Student: The target is an FHA domain-containing protein from Microbacteriaceae.

Its sequence: MPILLTVNSERFVLRDPETISRIHAEIEAAVRTHGRLVIVGDRPDSPEVLITPTTRVRIDILEDNADDLDADGEGVTFVDFEKY

The starting binder: SKLSDEELFKIVAIEIKKGNLDKIAKILIEQDSSFDLFKSKGDIKIKFTKPDGNILTFYFDKDGHFSIYDEKGNKLKSFKFDGDIFKKQ

Here is the predicted structure of the unmutated complex.
């Protein structure tokens, strides 16, 4: 079951159940610290997002046709930072 | 008291080099800012909204090329960080 992970204003589509379970547990641990990077994805180049006690985190379960979102968004908006 | 954008950038850059993510979070919270910090391929990007509604992005390249961008992606300032000293580019 794919999910939409929203961290403050950034959104990530996650599909792998093991990755989803890991990230959920790491977010729960991170909010008990001053801040911790959580790897969002299962690829070597997956981005890391800082989770703090003040970070708003939302997880939504996506519907059966979430493939349209995944094909469009790929879940990660980070690439080369040169355009920033 | 509130720090200027350049003062905040320099303090954060020093802590980036030290790897003190918890201190960076404390500094940004003390500035009354909401923020997102992302790390990808060794680069760090901090996008934050100042209390006045202005959005800034601090970009910390893994090679020490540090930059400040506005909401539209225009580069406002850039620096080369060689340890303890910033040199403007």
């Amino acid at each position: 079951m794919p999910i939409l992970l929203t961290v403050n204003s950034e959104r990530f589509v996650l599909r792998d159940p093991e990755t989803i379970s890991r990230i959920h547990a790491e977010i729960e641990a991170a909010v008990r610290t001053h801040g911790r990077l959580v790897i969002v994805g299962d690829r070597p180049d997956s981005p890391e997002v800082l989770i703090t006690p003040t970070t708003r985190v939302r997880i939504d379960i996506l519907e059966d046709n979430a493939d349209d979102l995944d094909a469009d968004g790929e879940g990660v908006t980070f690439v080369d930072f040169e355009k920033y | 008291s509130k720090l200027s954008d350049e003062e905040l950038f320099k303090i954060v850059a020093i802590e980036i080099k030290k790897g003190n993510l918890d201190k960076i979070a404390k500094i940004l919270i003390e500035q009354d800012s909401s923020f997102d910090l992302f790390k990808s391929k060794g680069d760090i990007k901090i996008k934050f909204t100042k209390p006045d509604g202005n959005i800034l992005t601090f970009y910390f390249d893994k090679d020490g090329h540090f930059s400040i961008y506005d909401e539209k992606g225009n580069k406002l300032k850039s620096f080369k960080f060689d340890g303890d000293i910033f040199k403007k580019q």

Tutor: All structures and outcomes here are computed, and none is measured by experiment.

Student: The first trial makes L37N and K45M, in the binder's first and second strands. How do they rate for binding?

Tutor: Harmful, the prediction says. Neither the start nor the variant can be placed reliably on the target, so their contacts are unknown. Asparagine may suit a strand less well than leucine.

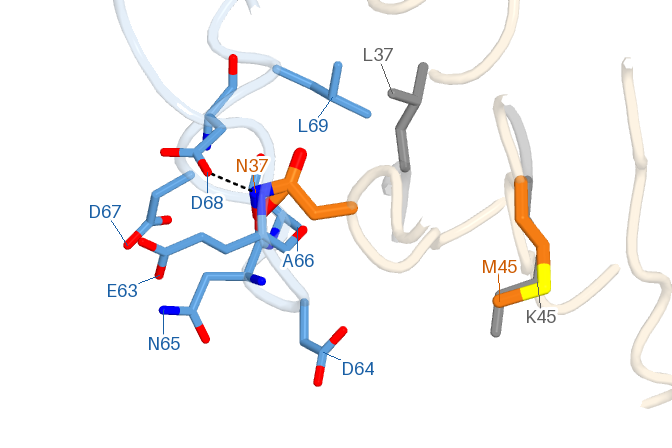
L37N and K45M near target residues Glu63 to Leu69, with the old binder laid onto the new pose (old side chains gray, new ones orange, target residues blue). Here and below, any dashes link polar atoms that lie close in one sampled model; a bond that most other predictions lack is treated as absent in the text.

Student: Does L37M alone reduce affinity?

Tutor: Yes, predicted affinity falls. Placement stays uncertain, but since methionine is also hydrophobic, leucine's branched shape may matter.

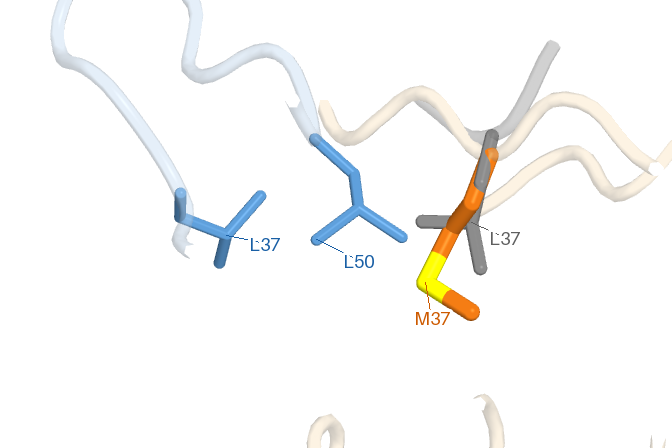
L37M with target Leu37 and Leu50.

Student: Tighter or looser binding after K26S in the second helix, with D36N and F38N in the first strand?

Tutor: Neither, really, as modelled. Two charges and an aromatic ring go, and there are no dependable contacts to interpret.

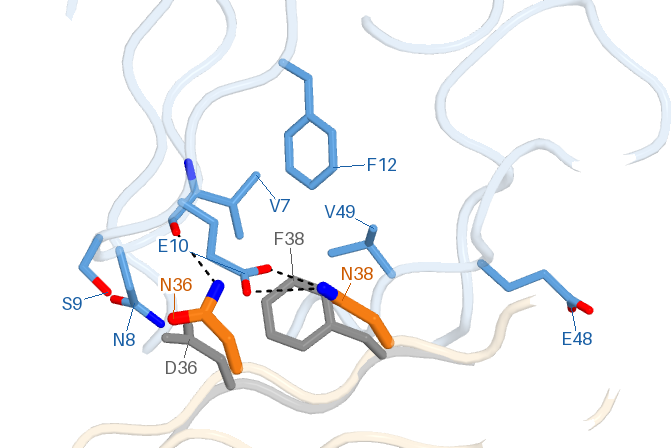
D36N and F38N with target Val7 to Glu10, Phe12, Glu48 and Val49.

Student: Following A25D, in the second helix, how does the binder compare with the incumbent, the best design so far?

Tutor: It is predicted to bind worse. Its position is unresolved, though aspartate generally favors a helix less than alanine does.

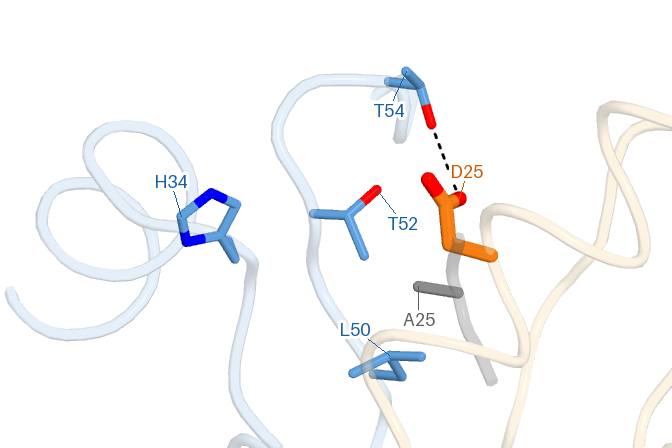
A25D with target His34, Leu50, Thr52 and Thr54.

Student: Might D22I in that helix, F35N in a loop and K39E in the first strand together give poorer binding?

Tutor: Yes, poorer binding is expected. With three edits and no trustworthy arrangement of the complex, none can be singled out.

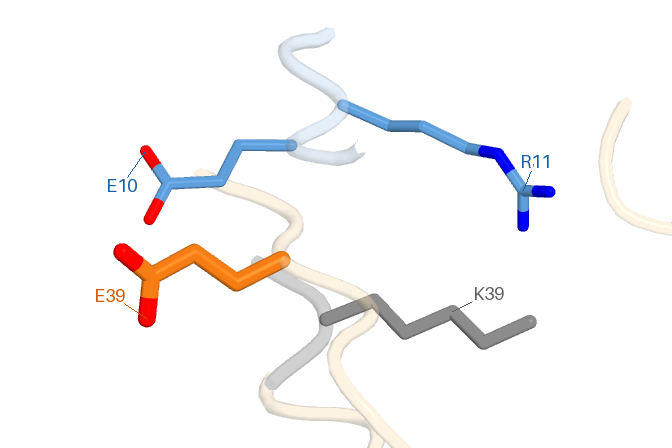
K39E with target Glu10 and Arg11, the old binder laid onto the new pose.

Student: Claim: the A25H variant and the incumbent bind about equally. True or false?

Tutor: False; the variant is predicted to bind worse. Contacts remain unknown, but two different, larger replacements now do worse, suggesting that this position prefers a small side chain.

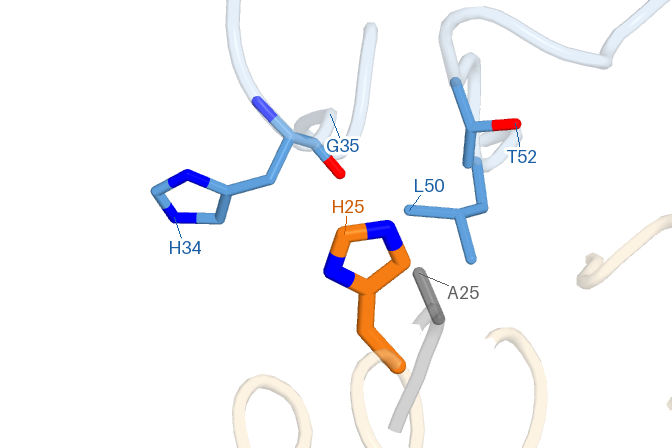
A25H with target His34, Gly35, Leu50 and Thr52.

Student: How does K26I, next door, rate?

Tutor: Most likely neutral, by the prediction. The complex is still ill defined, and the lysine's charge seems dispensable here.

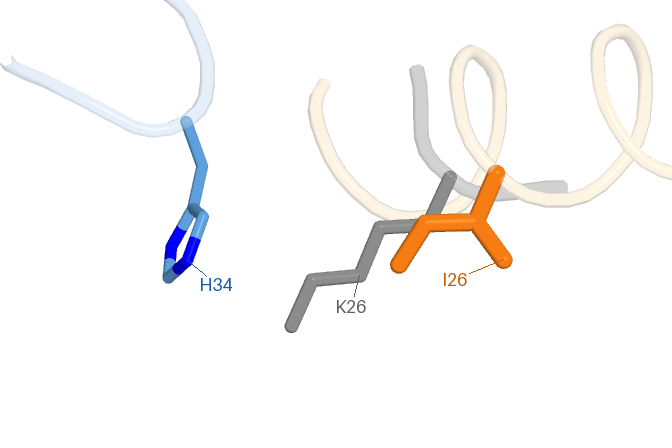
K26I with target His34.

Student: Does D22E, with I55E and Y69F in the third and fourth strands, reduce affinity?

Tutor: No, computed affinity seems steady. This variant does settle into place: binder Glu22 hydrogen-bonds to and rests against target His34, and binder Phe69 meets target Tyr84. Binder Glu55 makes no lasting contact. The contacts don't explain why there is no gain.

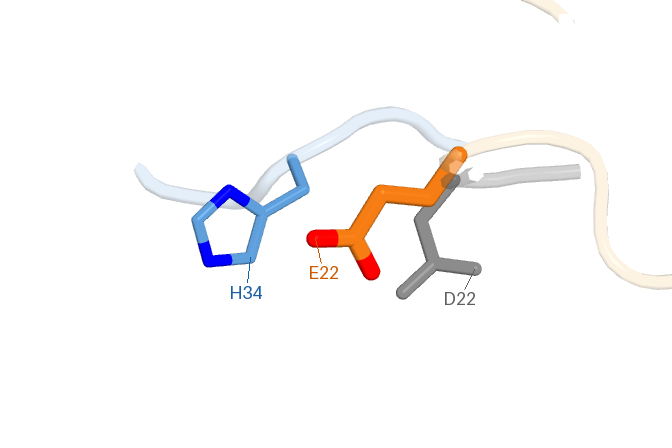
D22E with target His34.

Student: Tighter or looser after D36T and D43Y, in the first and second strands?

Tutor: Neither, in the prediction. Removing these two acids leaves the placement uncertain, and the starting design remains the incumbent.

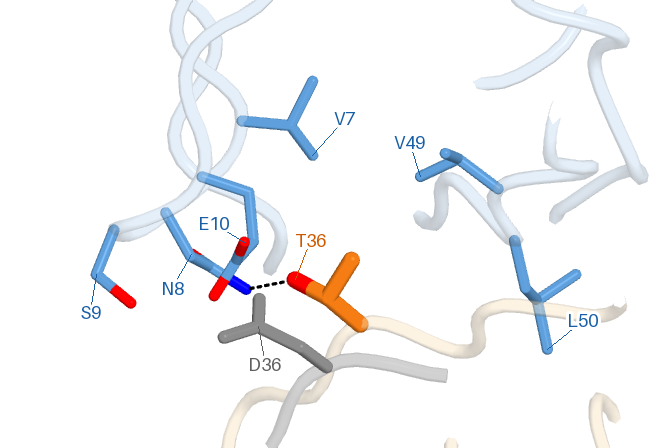
D36T with target Val7 to Glu10, Val49 and Leu50.

Student: Following I29Q in the second helix and D36N in the first strand, how does the binder compare?

Tutor: It is predicted to bind better, and both edits are carried forward. In a now well-defined complex, binder Gln29 hydrogen-bonds to target Thr54, and binder Asn36 to target Asn8 and the backbone of Val7. Amides can both donate and accept hydrogen bonds, which plausibly suits these polar patches, but this trial isolates neither edit.

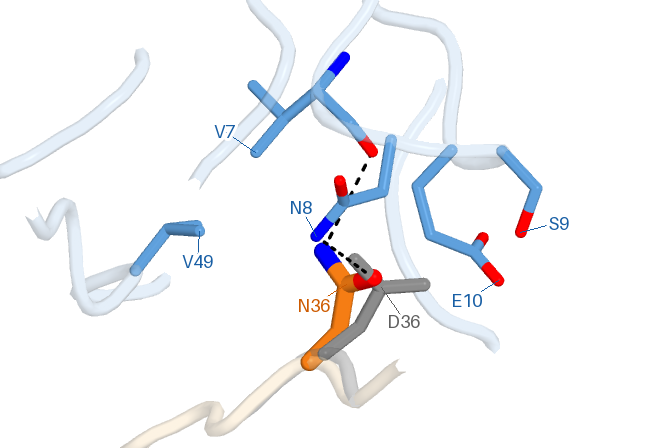
D36N with target Val7 to Glu10 and Val49.

Student: The binder's loop residue Asp70 only grazes target Tyr84. Might D70Y bind more poorly?

Tutor: No; similar binding is expected, so the incumbent stays. Tyr70 finds no steady partner. Elsewhere, hydrogen bonds to target Ser9 appear, while one to Asn8 and some packing against Tyr84 disappear, perhaps an even trade.

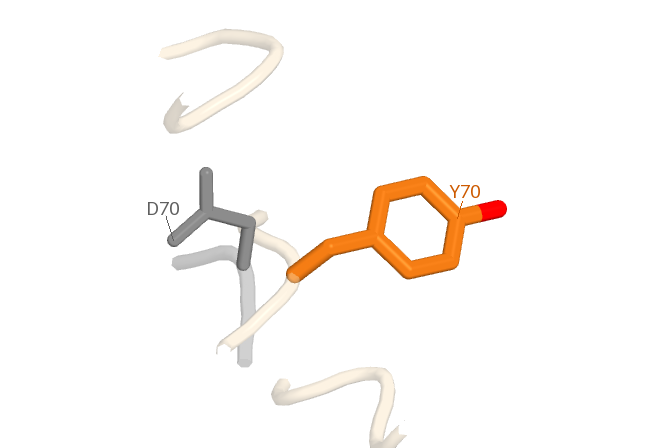
D70Y, with no target residue close enough to be drawn.

Student: Next come A25R, F35L and K39A. Binder Ala25 brushes target Leu50 and Thr52. Binder Phe35 lies against target Leu50 and has a backbone hydrogen bond to Asn8, while binder Lys39 rests on target Glu48 and pairs with it backbone to backbone. True or false: binding stays about equal?

Tutor: False; predicted binding is far worse, and the binder no longer has a reliable placement. Arginine may crowd the interface, which would fit the aspartate and histidine results at position 25, though the other two edits could contribute.

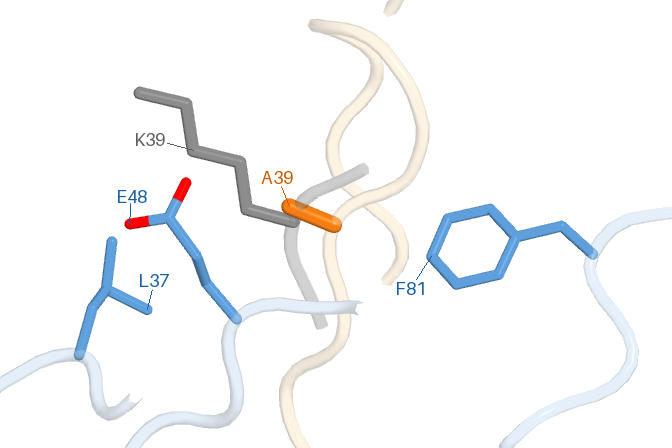
K39A with target Leu37, Glu48 and Phe81, the variant laid onto the earlier design's pose.

Student: Binder Ser34, in a loop, has no stable contact with the target. Rate S34D.

Tutor: Beneficial, according to the prediction, and it joins the incumbent. Asp34 forms a salt bridge with target Arg56. That charge pairing probably explains the gain, although other contacts shift: binder Leu21 meets target Arg36, for instance, and binder Phe35 leaves target Leu50.

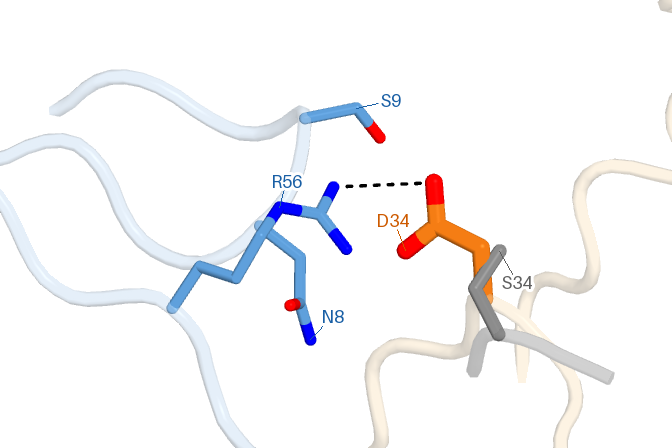
S34D with target Asn8, Ser9 and Arg56.

Student: Now D22E, F38I, S40Q and G64D. Binder Asp22 skims target His34 and Gly35, binder Phe38 sits against target Glu10 and Val49, and binder Ser40 just reaches target Asp45. Gly64, in the binder's fourth strand, has no steady partner. Does the set reduce affinity?

Tutor: No, predicted affinity rises, and all four are kept. Glu22 hydrogen-bonds to and packs against target His34. Ile38 still touches target Glu10, Gln40 hydrogen-bonds to the backbone of target Asp45 and leans on Pro47, and Asp64 stays unengaged. Binder Asn36 also gains hydrogen bonds to target Ser9. Longer reach at positions 22 and 40 may help, but D22E also appears in an earlier neutral trial, and the credit belongs to the set.

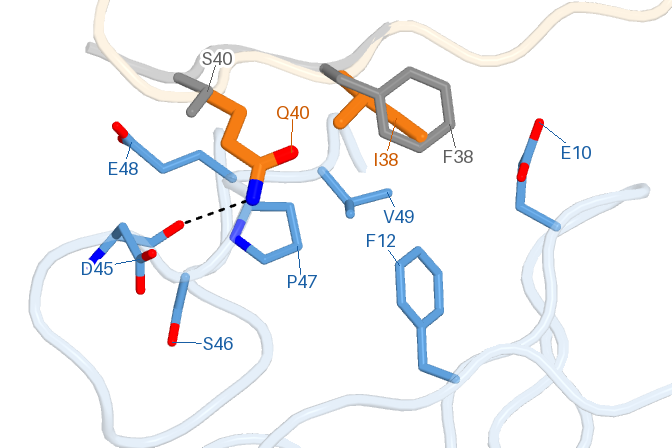
F38I and S40Q with target Glu10, Phe12 and Asp45 to Val49.

Student: Binder Gln29 now hydrogen-bonds to target Thr52 and Thr54, and binder Phe35 keeps its backbone bond to target Asn8. Tighter or looser after Q29M and F35L?

Tutor: Much looser, as modelled. Met29 touches Thr52 but makes neither hydrogen bond. Leu35 preserves the backbone bond, while binder Asn36 loses its bond to the backbone of target Ser9. Leaving the two threonines without their polar partner is a likely cost. However, F35L features in both large setbacks, so losing the ring may matter too.

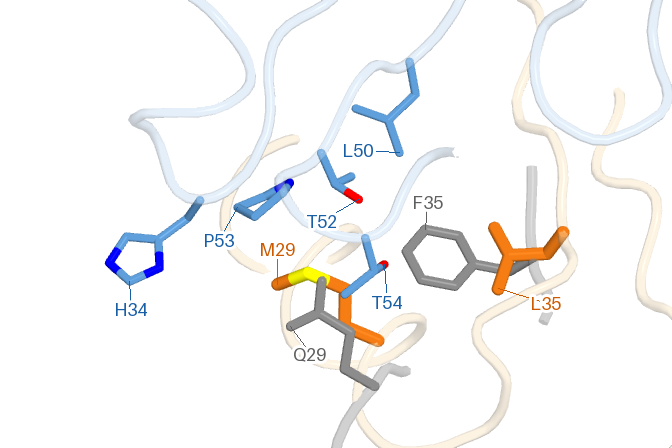
Q29M and F35L with target His34, Leu50, Thr52, Pro53 and Thr54.

Student: Neither Phe66 nor Tyr69, in the binder's fourth strand, consistently touches the target. Following F66A and Y69F, how does binding compare with the incumbent's?

Tutor: It is predicted to be better, so both are carried forward. Ala66 makes no steady contact, and Phe69 only grazes target Tyr84. The contacts don't explain this improvement.

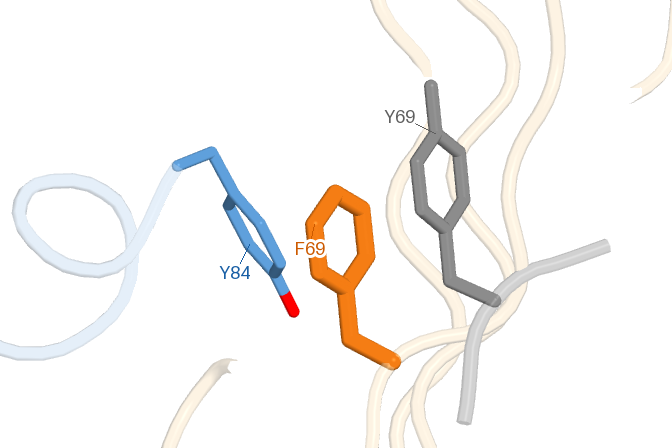
Y69F with target Tyr84.

Student: Binder Glu22 rests against target His34, while the binder's loop residues Asp52 and Gly73 have no lasting contacts. Might E22S, D52S and G73D give poorer binding?

Tutor: No; better binding is expected, and all three enter the incumbent. Ser22 still touches His34, and Ser52 has no steady partner. Asp73 forms a salt bridge with target Lys83 and both hydrogen-bonds to and packs against Tyr84. Binder Leu21 also gains contact with target Leu50. The new acid is a plausible source of the gain, though no variant tests it alone.

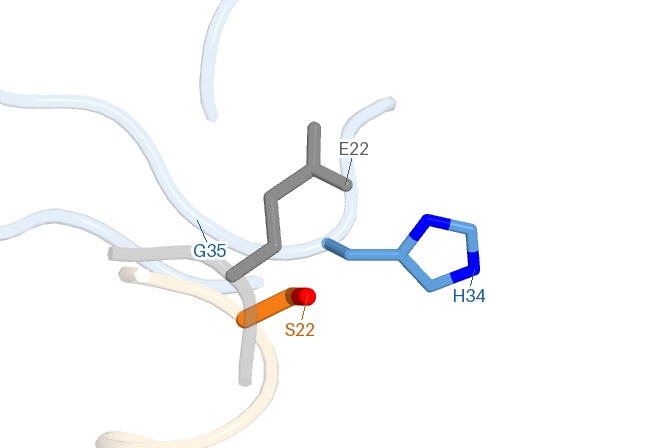
E22S with target His34 and Gly35.

Student: Binder Asn36 hydrogen-bonds to the backbones of target Val7 and Ser9 and to the Ser9 side chain, and lies against Glu10. Claim: the N36D variant binds about as well as the incumbent. True or false?

Tutor: False; it is predicted to bind worse, so asparagine stays. Asp36 hydrogen-bonds to target Asn8 and Ser9, but loses the Val7 bond and brings a negative charge close to Glu10. Binder Gln29 also loses its bond to target Thr52. Repulsion and the missing amide donor are likely causes. Still, two earlier trials that replace Asp36 alongside other edits are neutral, so the benefit may depend on the surrounding design.

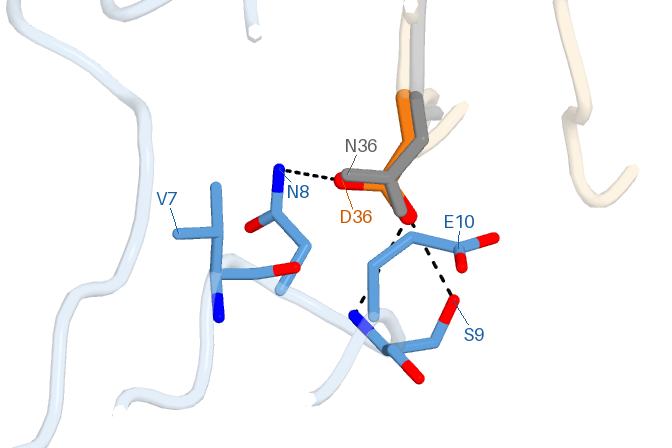
N36D with target Val7, Asn8, Ser9 and Glu10.

Student: Which design is best overall?

Tutor: The incumbent, which differs from the start by D22S, I29Q, S34D, D36N, F38I, S40Q, D52S, G64D, F66A, Y69F and G73D. It has a confidently modelled interface and is predicted to bind far better than the start.

Its sequence: SKLSDEELFKIVAIEIKKGNLSKIAKILQEQDSDFNLIKQKGDIKIKFTKPSGNILTFYFDKDDHASIFDEKDNKLKSFKFDGDIFKKQ

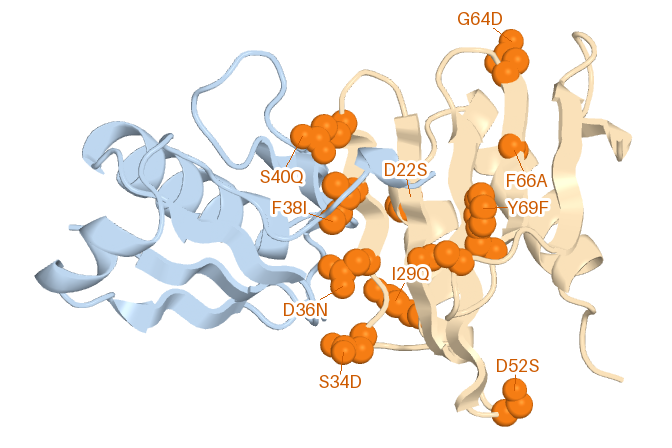
The whole final complex, with the target pale blue, the binder pale orange and side chains that differ from the start as orange spheres.

Student: What does this target want from a binder?

Tutor: The predictions favor a first strand that pairs with the target's backbone, binder Leu37 with target Leu50 and binder Lys39 with target Glu48. Hydrophobic side chains surround that pairing: binder Leu21, Phe35 and Leu37 cover target Leu50, and binder Ile38 meets target Val49 and Phe81. Binder Lys45, Thr57, Tyr59 and Phe69 gather around target Tyr84.

They also favor neutral amides at the polar patches: binder Gln29 for target Thr52 and Thr54, Asn36 for target Val7 and Ser9, and Gln40 for the backbone of target Asp45. Acids fit where they face positive charges, binder Asp34 opposite target Arg56 and binder Asp73 opposite target Lys83. Of these polar choices, only Asp34 and Asn36 are supported by single edits.

The predictions argue against larger residues at binder position 25, methionine for Leu37, and an acid at position 36 beside target Glu10. They strongly disfavor giving up Gln29 and Phe35 together.